Single changes to a nanobody modelled against a sigma-70 region 2 protein

The target was an RNA polymerase sigma-70 region 2 domain-containing protein from Propioniciclava, possibly one domain of the full protein.

Target sequence: MDAEAFDRYFTARYPVLVGHVTAMWGDPDAAAAAVQEACVRARTKRREFGRHPHPDAWIRTVARNLLTDGWRPRQRPHQQRAGRRRPPRPPPRRPW

Starting nanobody, numbered sequentially along the chain: EVQLVESGGGLVQAGGSLRLSCVASGIIRSLDSMAWYRQPPGNERDWVATIIGGLILYADSVKGRFTVSRDNAKNTLYLQMNSLEPEDTATYYCWDDDRGIWGQGTLVTVSS

Predicted complex (target, then binder):
Amino acid sequence: MDAEAFDRYFTARYPVLVGHVTAMWGDPDAAAAAVQEACVRARTKRREFGRHPHPDAWIRTVARNLLTDGWRPRQRPHQQRAGRRRPPRPPPRRPW
Amino acid sequence: EVQLVESGGGLVQAGGSLRLSCVASGIIRSLDSMAWYRQPPGNERDWVATIIGGLILYADSVKGRFTVSRDNAKNTLYLQMNSLEPEDTATYYCWDDDRGIWGQGTLVTVSS
Repeated sequence: MDAEAFDRYFTARYPVLVGHVTAMWGDPDAAAAAVQEACVRARTKRREFGRHPHPDAWIRTVARNLLTDGWRPRQRPHQQRAGRRRPPRPPPRRPW
Repeated sequence: EVQLVESGGGLVQAGGSLRLSCVASGIIRSLDSMAWYRQPPGNERDWVATIIGGLILYADSVKGRFTVSRDNAKNTLYLQMNSLEPEDTATYYCWDDDRGIWGQGTLVTVSS
């Protein structure tokens, strides 16, 4: 998946994905931030993401994992613990 | 309530073609995030293709032989299957990812 195809997918699906994660999590600001971060990760891994059977499920799973793991949006650099990140868990290949 | 109904399955000789339909009944809406799956006899349900957000994605085993299309006016998702092989024998299901629902399936049998 090239960057233009990803950006078209993101534009088409981002609002729906935020709605889905908000319904699951309950906090719309946290949900939107988690979905945005999940999309950034998907864009970085566009080759792998573009082979996933369910792009939306990939995003929802990553966003939910971020939220349940207590992830926070990136802050000013000196306030953020640099280099500290959890290894990503692979999204399920099935939506159920 | 939305329901998905697949049709168009049947018996076909290897090398043949079939077109499957998946009609969304109930509340009419666009089919924005849909997929085709298949379950071969005695096996797990396998992914075939996805249509989402202007993308169409295919499993490697069907790429170049199967084509997904959509007719939003009829709330219908299609799977055109060409150059069918006996390994394509399965019950084919459509999946609506936005609502988390399956169709009841349509059986495709490909004979040698």

Every structure and effect described here came from computing and comparing predicted interfaces, and none was measured.

In the first step, p.Leu57Val was made to the starting binder, which served as the baseline. The predicted outcome for binding was a large decline. Leu57, in CDR2, had rested against the target's Pro55, and with valine the complex could not be modelled with confidence. Valine is shorter and branches nearer the backbone, so it may have failed to reach the proline ring.

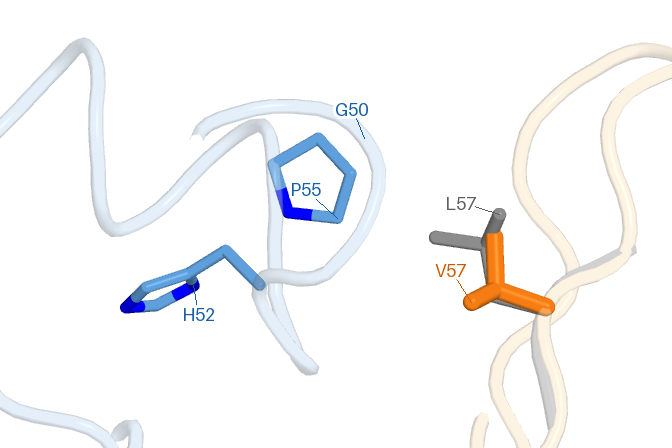
Close-up of p.Leu57Val laid onto the earlier pose, with the old side chain in gray, the new one in orange and target Gly50, His52 and Pro55 in blue. These views use one predicted model apiece and draw its polar contacts as dashes; the description keeps to bonds found in a majority of the models.

After p.Ile52Glu, the predicted affinity for the target was about the same. Ile52, in CDR2, had packed against the target's Tyr9, Arg13, Pro55 and Asp56. Glutamate kept only the contact with Asp56, hydrogen bonding to its backbone while lying close to its negative charge. Elsewhere, binder Leu55 gained target Pro55, and binder Tyr37 lost target Trp96. Gains and losses apparently cancelled, and the baseline stayed as it was.

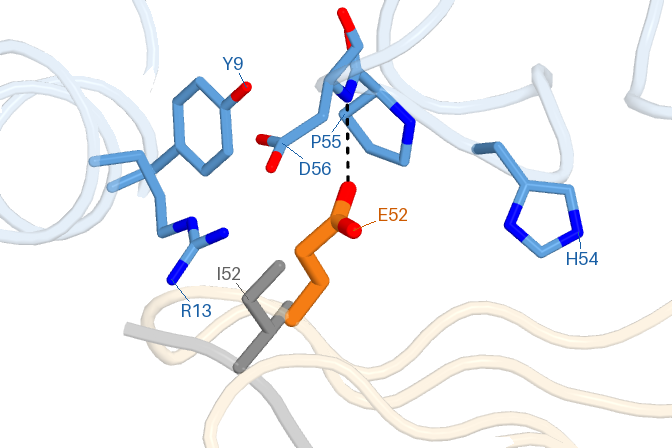
Close-up of p.Ile52Glu with target Tyr9, Arg13, His54, Pro55 and Asp56.

Applied to the baseline, p.Ser33Asp was predicted to be highly detrimental to binding. Ser33, in CDR1, had only grazed the target's Arg13 and Asp56, and the variant had no reliable pose. A carboxylate might have paired with the arginine, but repulsion from the target's aspartate may have mattered more.

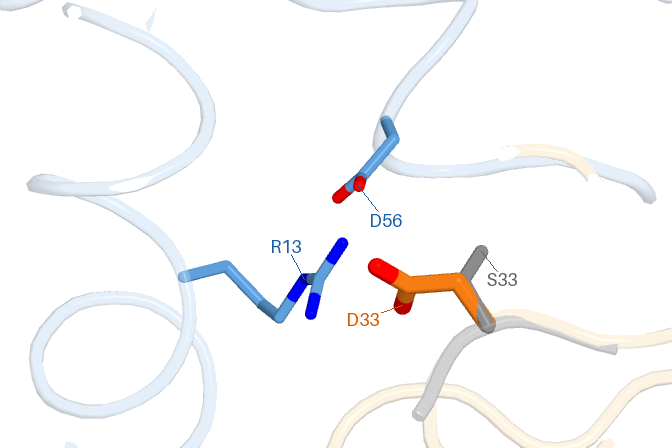
Close-up of p.Ser33Asp laid onto the earlier pose, with target Arg13 and Asp56.

Following p.Gly53Glu, the binder was expected to bind the target more weakly. Gly53, in CDR2, had lain in slight contact with the target's Arg8, Tyr9, Ala12 and Arg13. Although those arginines offered partners for an acid, no dependable placement emerged. The loop may have passed too close to the target helix to accommodate a side chain.

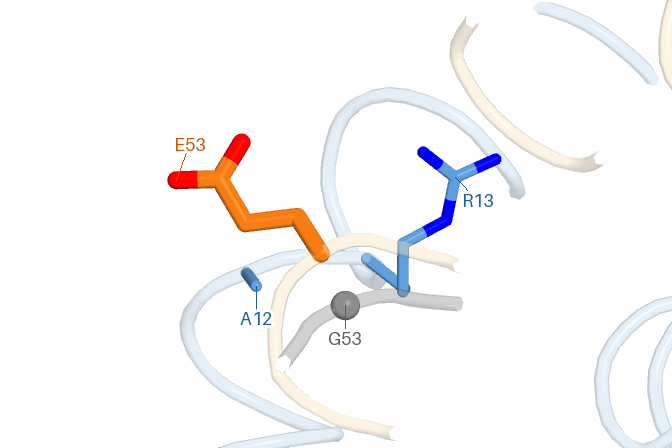
Close-up of p.Gly53Glu with target Ala12 and Arg13.

In the next step, p.Asp98Lys strongly disfavored predicted binding. Asp98, in CDR3, had formed a salt bridge with the target's Arg13 while sitting near the like charge of target Asp56. Lysine gave no trustworthy pose. Reversing the charge would replace attraction to the arginine with repulsion, which probably outweighed any benefit near the aspartate.

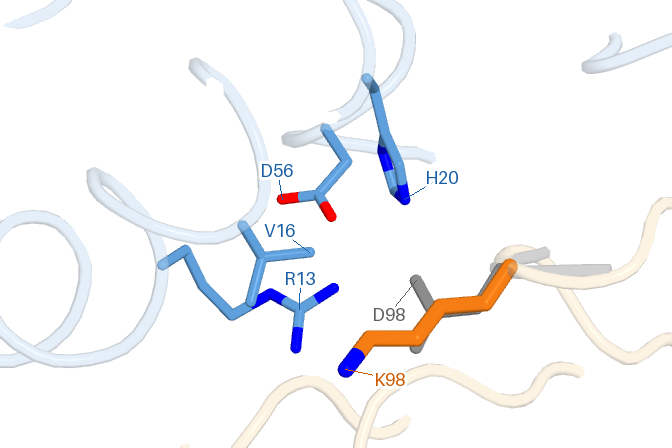
Close-up of p.Asp98Lys laid onto the earlier pose, with target Arg13, Val16, His20 and Asp56.

Bearing the p.Ser33Trp substitution, the binder was predicted to bind much less strongly. The light contact of serine with the target's Arg13 and Asp56 gave way to an uncertain pose. A large indole ring was probably hard to fit beside these charged residues, and it would shield them from water without balancing either charge.

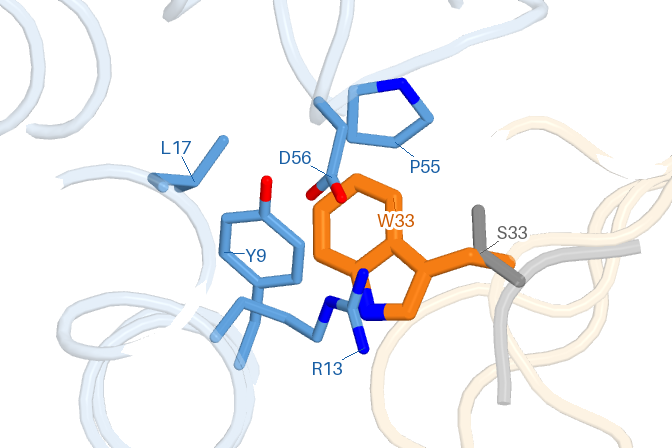
Close-up of p.Ser33Trp laid onto the earlier pose, with target Tyr9, Arg13, Leu17, Pro55 and Asp56.

The change p.Asp98Asn was made next, and the computed outcome for binding was a decline. Asparagine kept the shape of aspartate without its charge, reducing the salt bridge with target Arg13 to a hydrogen bond. The unfavorable pairing with target Asp56 disappeared, and the binder's Asp32 formed its own salt bridge with Arg13. That these did not compensate suggested that the charge was useful at position 98 specifically.

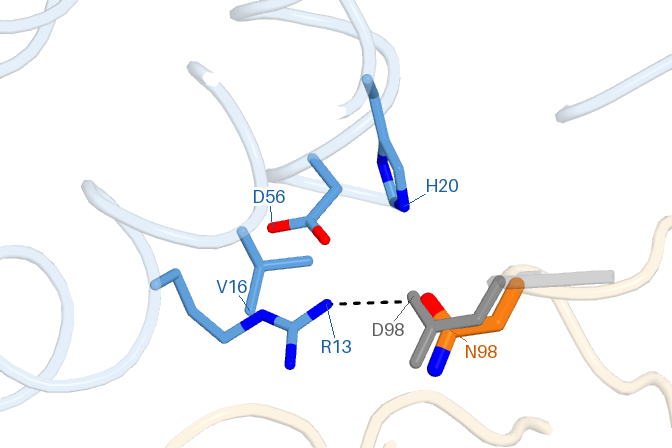
Close-up of p.Asp98Asn with target Arg13, Val16, His20 and Asp56.

After p.Ser33Asn, the predicted affinity was higher, and this variant became the baseline. Like serine, asparagine made only slight contact with the target's Arg13 and Asp56, but the binder's Asp97 no longer lay close to the like charge of Asp56. Relief of that repulsion may have helped. A neutral amide can also donate and accept hydrogen bonds, which plausibly suited a site between opposite charges better than an acid or a bulky ring.

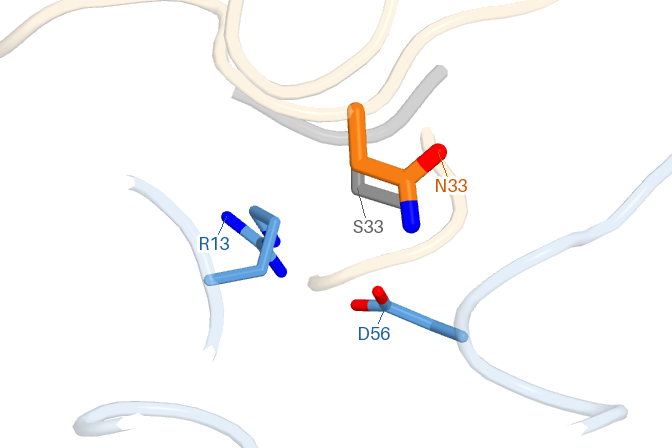
Close-up of p.Ser33Asn with target Arg13 and Asp56.

Applied to this new baseline, p.Asp98Trp was predicted to be very detrimental to binding. It removed the carboxylate that had paired with target Arg13, and the binder could not be placed reliably. Aromatic rings can stack against arginine, but nothing indicated that such an arrangement could replace the salt bridge here.

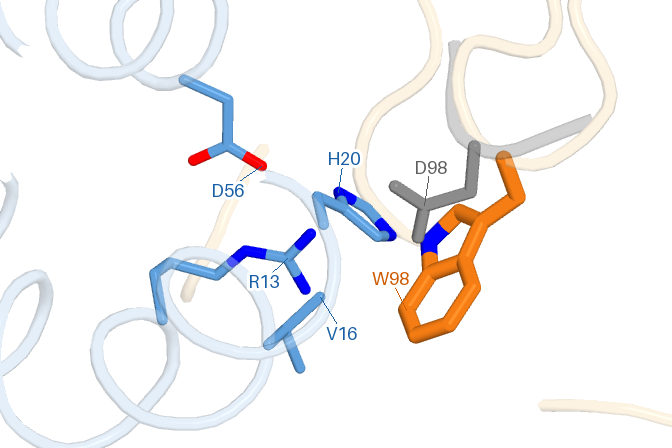
Close-up of p.Asp98Trp laid onto the earlier pose, with target Arg13, Val16, His20 and Asp56.

Following p.Gly54Arg, the binder was modelled as binding far more weakly. Gly54, in CDR2, had made no consistent contact with the target, whereas arginine brought a positive charge close to target Arg8. The binder's Leu55 also lost its contact with target Ala5, and binder Asp97 was again near target Asp56. Repulsion and a disturbed loop were likely causes, so even a position without contacts was not free to vary.

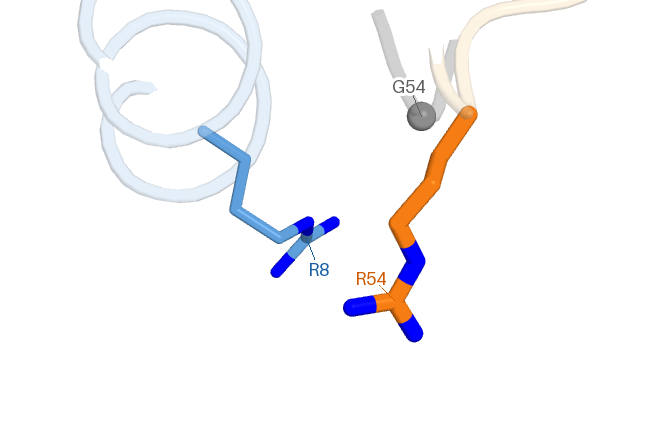
Close-up of p.Gly54Arg with target Arg8.

Applied to the baseline, p.Leu55Trp markedly disfavored binding in the prediction. Leu55, in CDR2, had nestled against the target's Met1, Ala5 and Tyr9. Tryptophan retained the first two but lost Tyr9, and the like charges of binder Asp97 and target Asp56 came together again. The rigid ring seemed to fit this nonpolar patch less well than leucine, despite its greater surface.

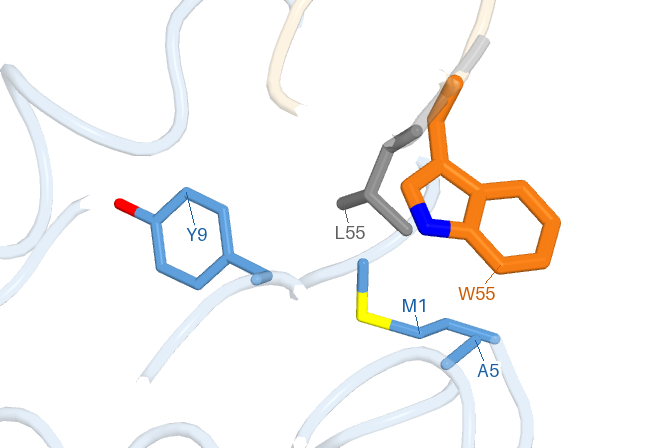
Close-up of p.Leu55Trp with target Met1, Ala5 and Tyr9.

Bearing p.Asp98Leu, the binder was expected to bind the target much less strongly. Aspartate had supplied a counter-charge to target Arg13, and with leucine no convincing pose was found. Leucine branches much as aspartate does but offers neither charge nor hydrogen bonding, so shape alone appeared insufficient.

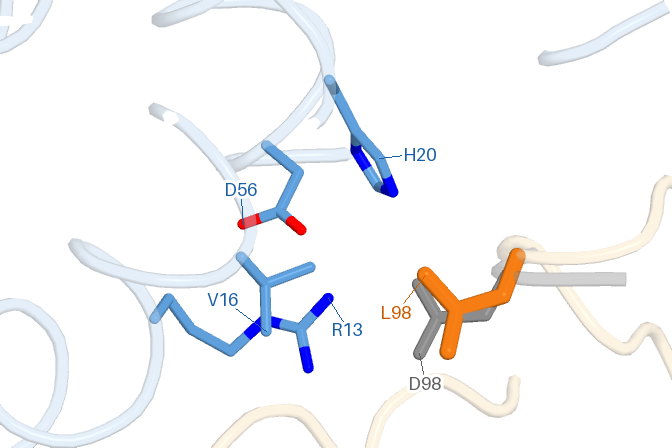
Close-up of p.Asp98Leu laid onto the earlier pose, with target Arg13, Val16, His20 and Asp56.

A further step introduced p.Thr50Ala, and the predicted outcome for binding was a steep decline. Thr50, in CDR2, had hydrogen bonded to the backbone of the target's Pro53. Alanine lacks the hydroxyl for that bond, and the pose became uncertain. Because a hydrogen bond constrains both distance and direction, this one may have helped fix the target loop against the binder.

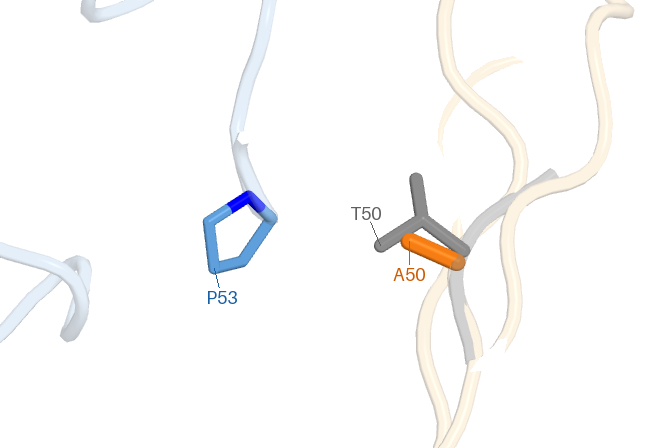
Close-up of p.Thr50Ala laid onto the earlier pose, with target Pro53.

After p.Thr50Met, the computed affinity was lower. The hydrogen bond to the backbone of target Pro53 was gone, and the binder adopted a different pose, with methionine lying against the target's Val40 and Arg43. These contacts belonged to another, less favorable arrangement. The long nonpolar side chain apparently could not support the original one.

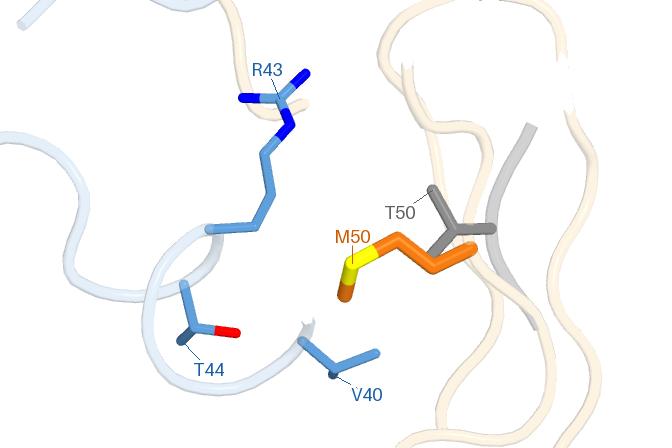
Close-up of p.Thr50Met with the old binder laid onto the new pose, showing target Val40, Arg43 and Thr44.

The change p.Gly53Ile was predicted to be severely detrimental to binding. Glycine had just brushed the target's Arg8, Tyr9, Ala12 and Arg13, and isoleucine left the binder without a well-defined placement. With both a charged and a nonpolar replacement faring poorly, the likelier explanation was lack of room, or a loop conformation that depended on glycine.

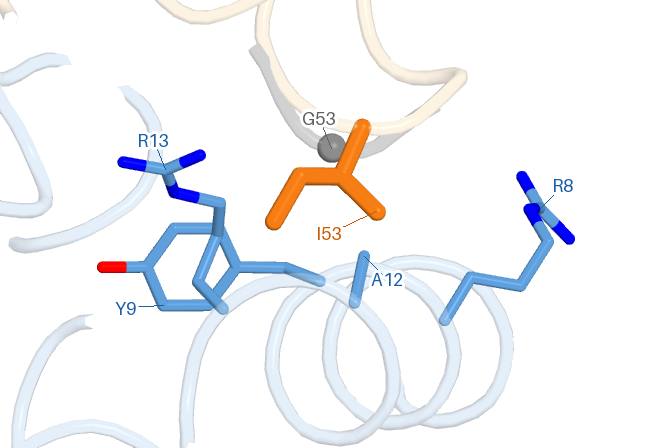
Close-up of p.Gly53Ile laid onto the earlier pose, with target Arg8, Tyr9, Ala12 and Arg13.

Following p.Ile52Val, the binder was predicted to bind more strongly, and the change was carried forward with Asn33 as the new baseline. Valine preserved the packing of isoleucine against the target's Tyr9, Arg13 and Pro55 but no longer pressed on Asp56. Removing one methyl group may have eased crowding beside that carboxylate, which a hydrocarbon side chain cannot hydrogen bond to, while keeping the useful nonpolar contacts.

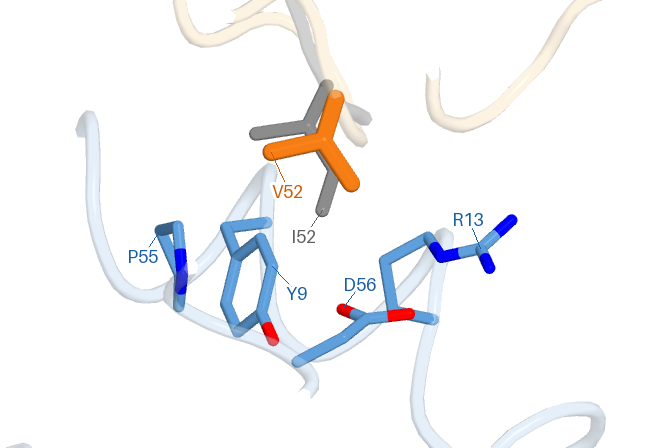
Close-up of p.Ile52Val with target Tyr9, Arg13, Pro55 and Asp56.

Applied to this baseline, p.Asp98Glu disfavored predicted binding. Glutamate kept both the salt bridge with target Arg13 and the proximity to target Asp56. In addition, binder Asp32 gained a salt bridge with Arg13, and binder Tyr37 gained contact with target Trp96. The contacts did not explain the decline, although the longer, more flexible side chain may have paired with poorer geometry.

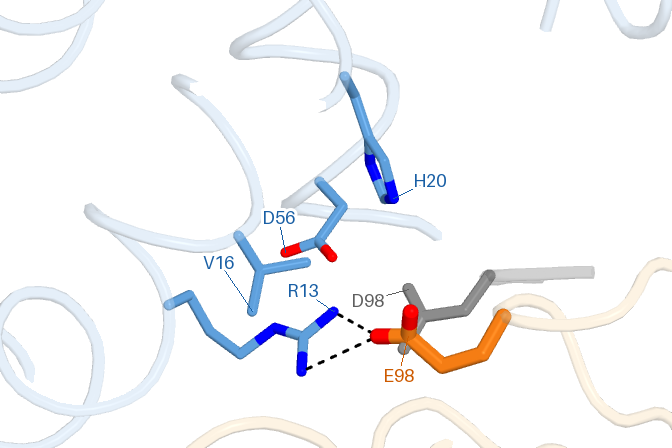
Close-up of p.Asp98Glu with target Arg13, Val16, His20 and Asp56.

Bearing the p.Val52Phe substitution, the binder was computed to bind far less strongly. Valine had fitted among the target's Tyr9, Arg13 and Pro55, whereas phenylalanine yielded no credible pose. The site had accepted isoleucine and the flexible glutamate, so the broad, rigid ring probably exceeded the available space.

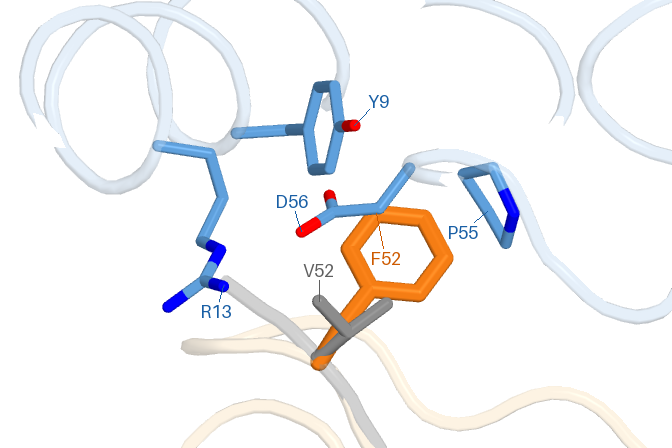
Close-up of p.Val52Phe laid onto the earlier pose, with target Tyr9, Arg13, Pro55 and Asp56.

The change p.Thr50Asn was then made, and the predicted outcome for binding was a large decline. Threonine had hydrogen bonded to the backbone of target Pro53, and asparagine, though also a donor, produced no secure pose. Its amide reaches farther and points differently, which suggested that this position required the geometry of threonine as well as its polarity.

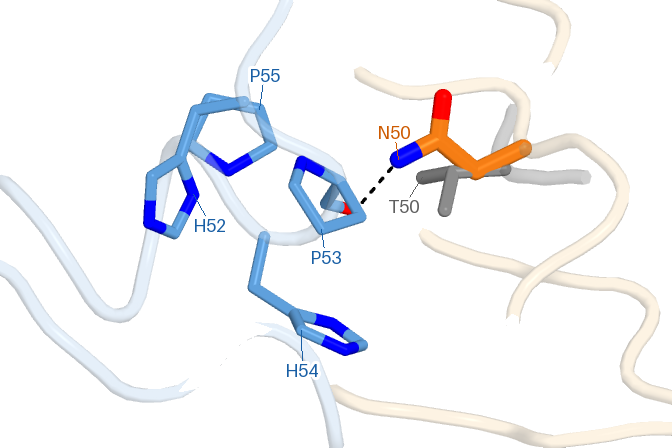
Close-up of p.Thr50Asn with target His52, Pro53, His54 and Pro55.

The best design overall carried p.Ser33Asn + p.Ile52Val. It was predicted to bind far better than the starting nanobody, and its interface was modelled with confidence. In that model, binder Asn33 hydrogen bonded to target Asp56, a bond not seen when the asparagine was first introduced.

Final sequence: EVQLVESGGGLVQAGGSLRLSCVASGIIRSLDNMAWYRQPPGNERDWVATIVGGLILYADSVKGRFTVSRDNAKNTLYLQMNSLEPEDTATYYCWDDDRGIWGQGTLVTVSS

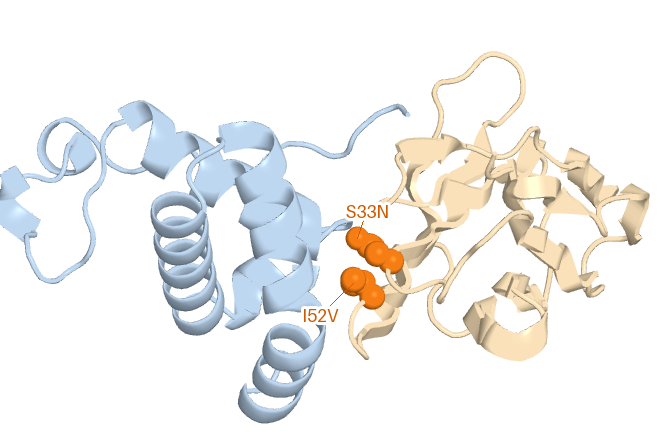
The whole final complex, with the target in pale blue, the binder in pale orange and the side chains that differ from the start as orange spheres.

For this target, the predictions favored a compact nonpolar CDR2 surface. The binder's Val52 met target Tyr9, Arg13 and Pro55, its Leu55 covered target Met1, Ala5, Tyr9 and Pro55, and its Leu57 also rested on that proline. Valine was the best residue tried at binder position 52, leucine was preferred at 55 and 57, and glycine at 53 and 54.

Around that surface, the predictions favored short, accurately placed polar groups on the binder: threonine at 50 for the backbone of target Pro53, neutral asparagine at 33 for target Asp56, and aspartate at 98 for target Arg13. Binder Asp97 added a salt bridge with target Arg60. In the framework, Tyr37 hydrogen bonded to and packed against target His54, Trp47 lay on target Pro53, Arg45 met target Trp96, and Trp102 met target Pro95 and Trp96. Neither Asp97 nor these framework residues were varied, so their individual contributions remained untested.

The predictions argued against large aromatic rings at binder positions 33, 52, 55 and 98, an acid at 33, a shorter side chain at 57, and added side chains at 53 and 54, including a positive charge near target Arg8. They also disfavored every replacement tried for the binder's Thr50 and Asp98, even chemically similar ones. What they rewarded were small adjustments beside target Asp56 that left the surrounding packing and salt bridges in place.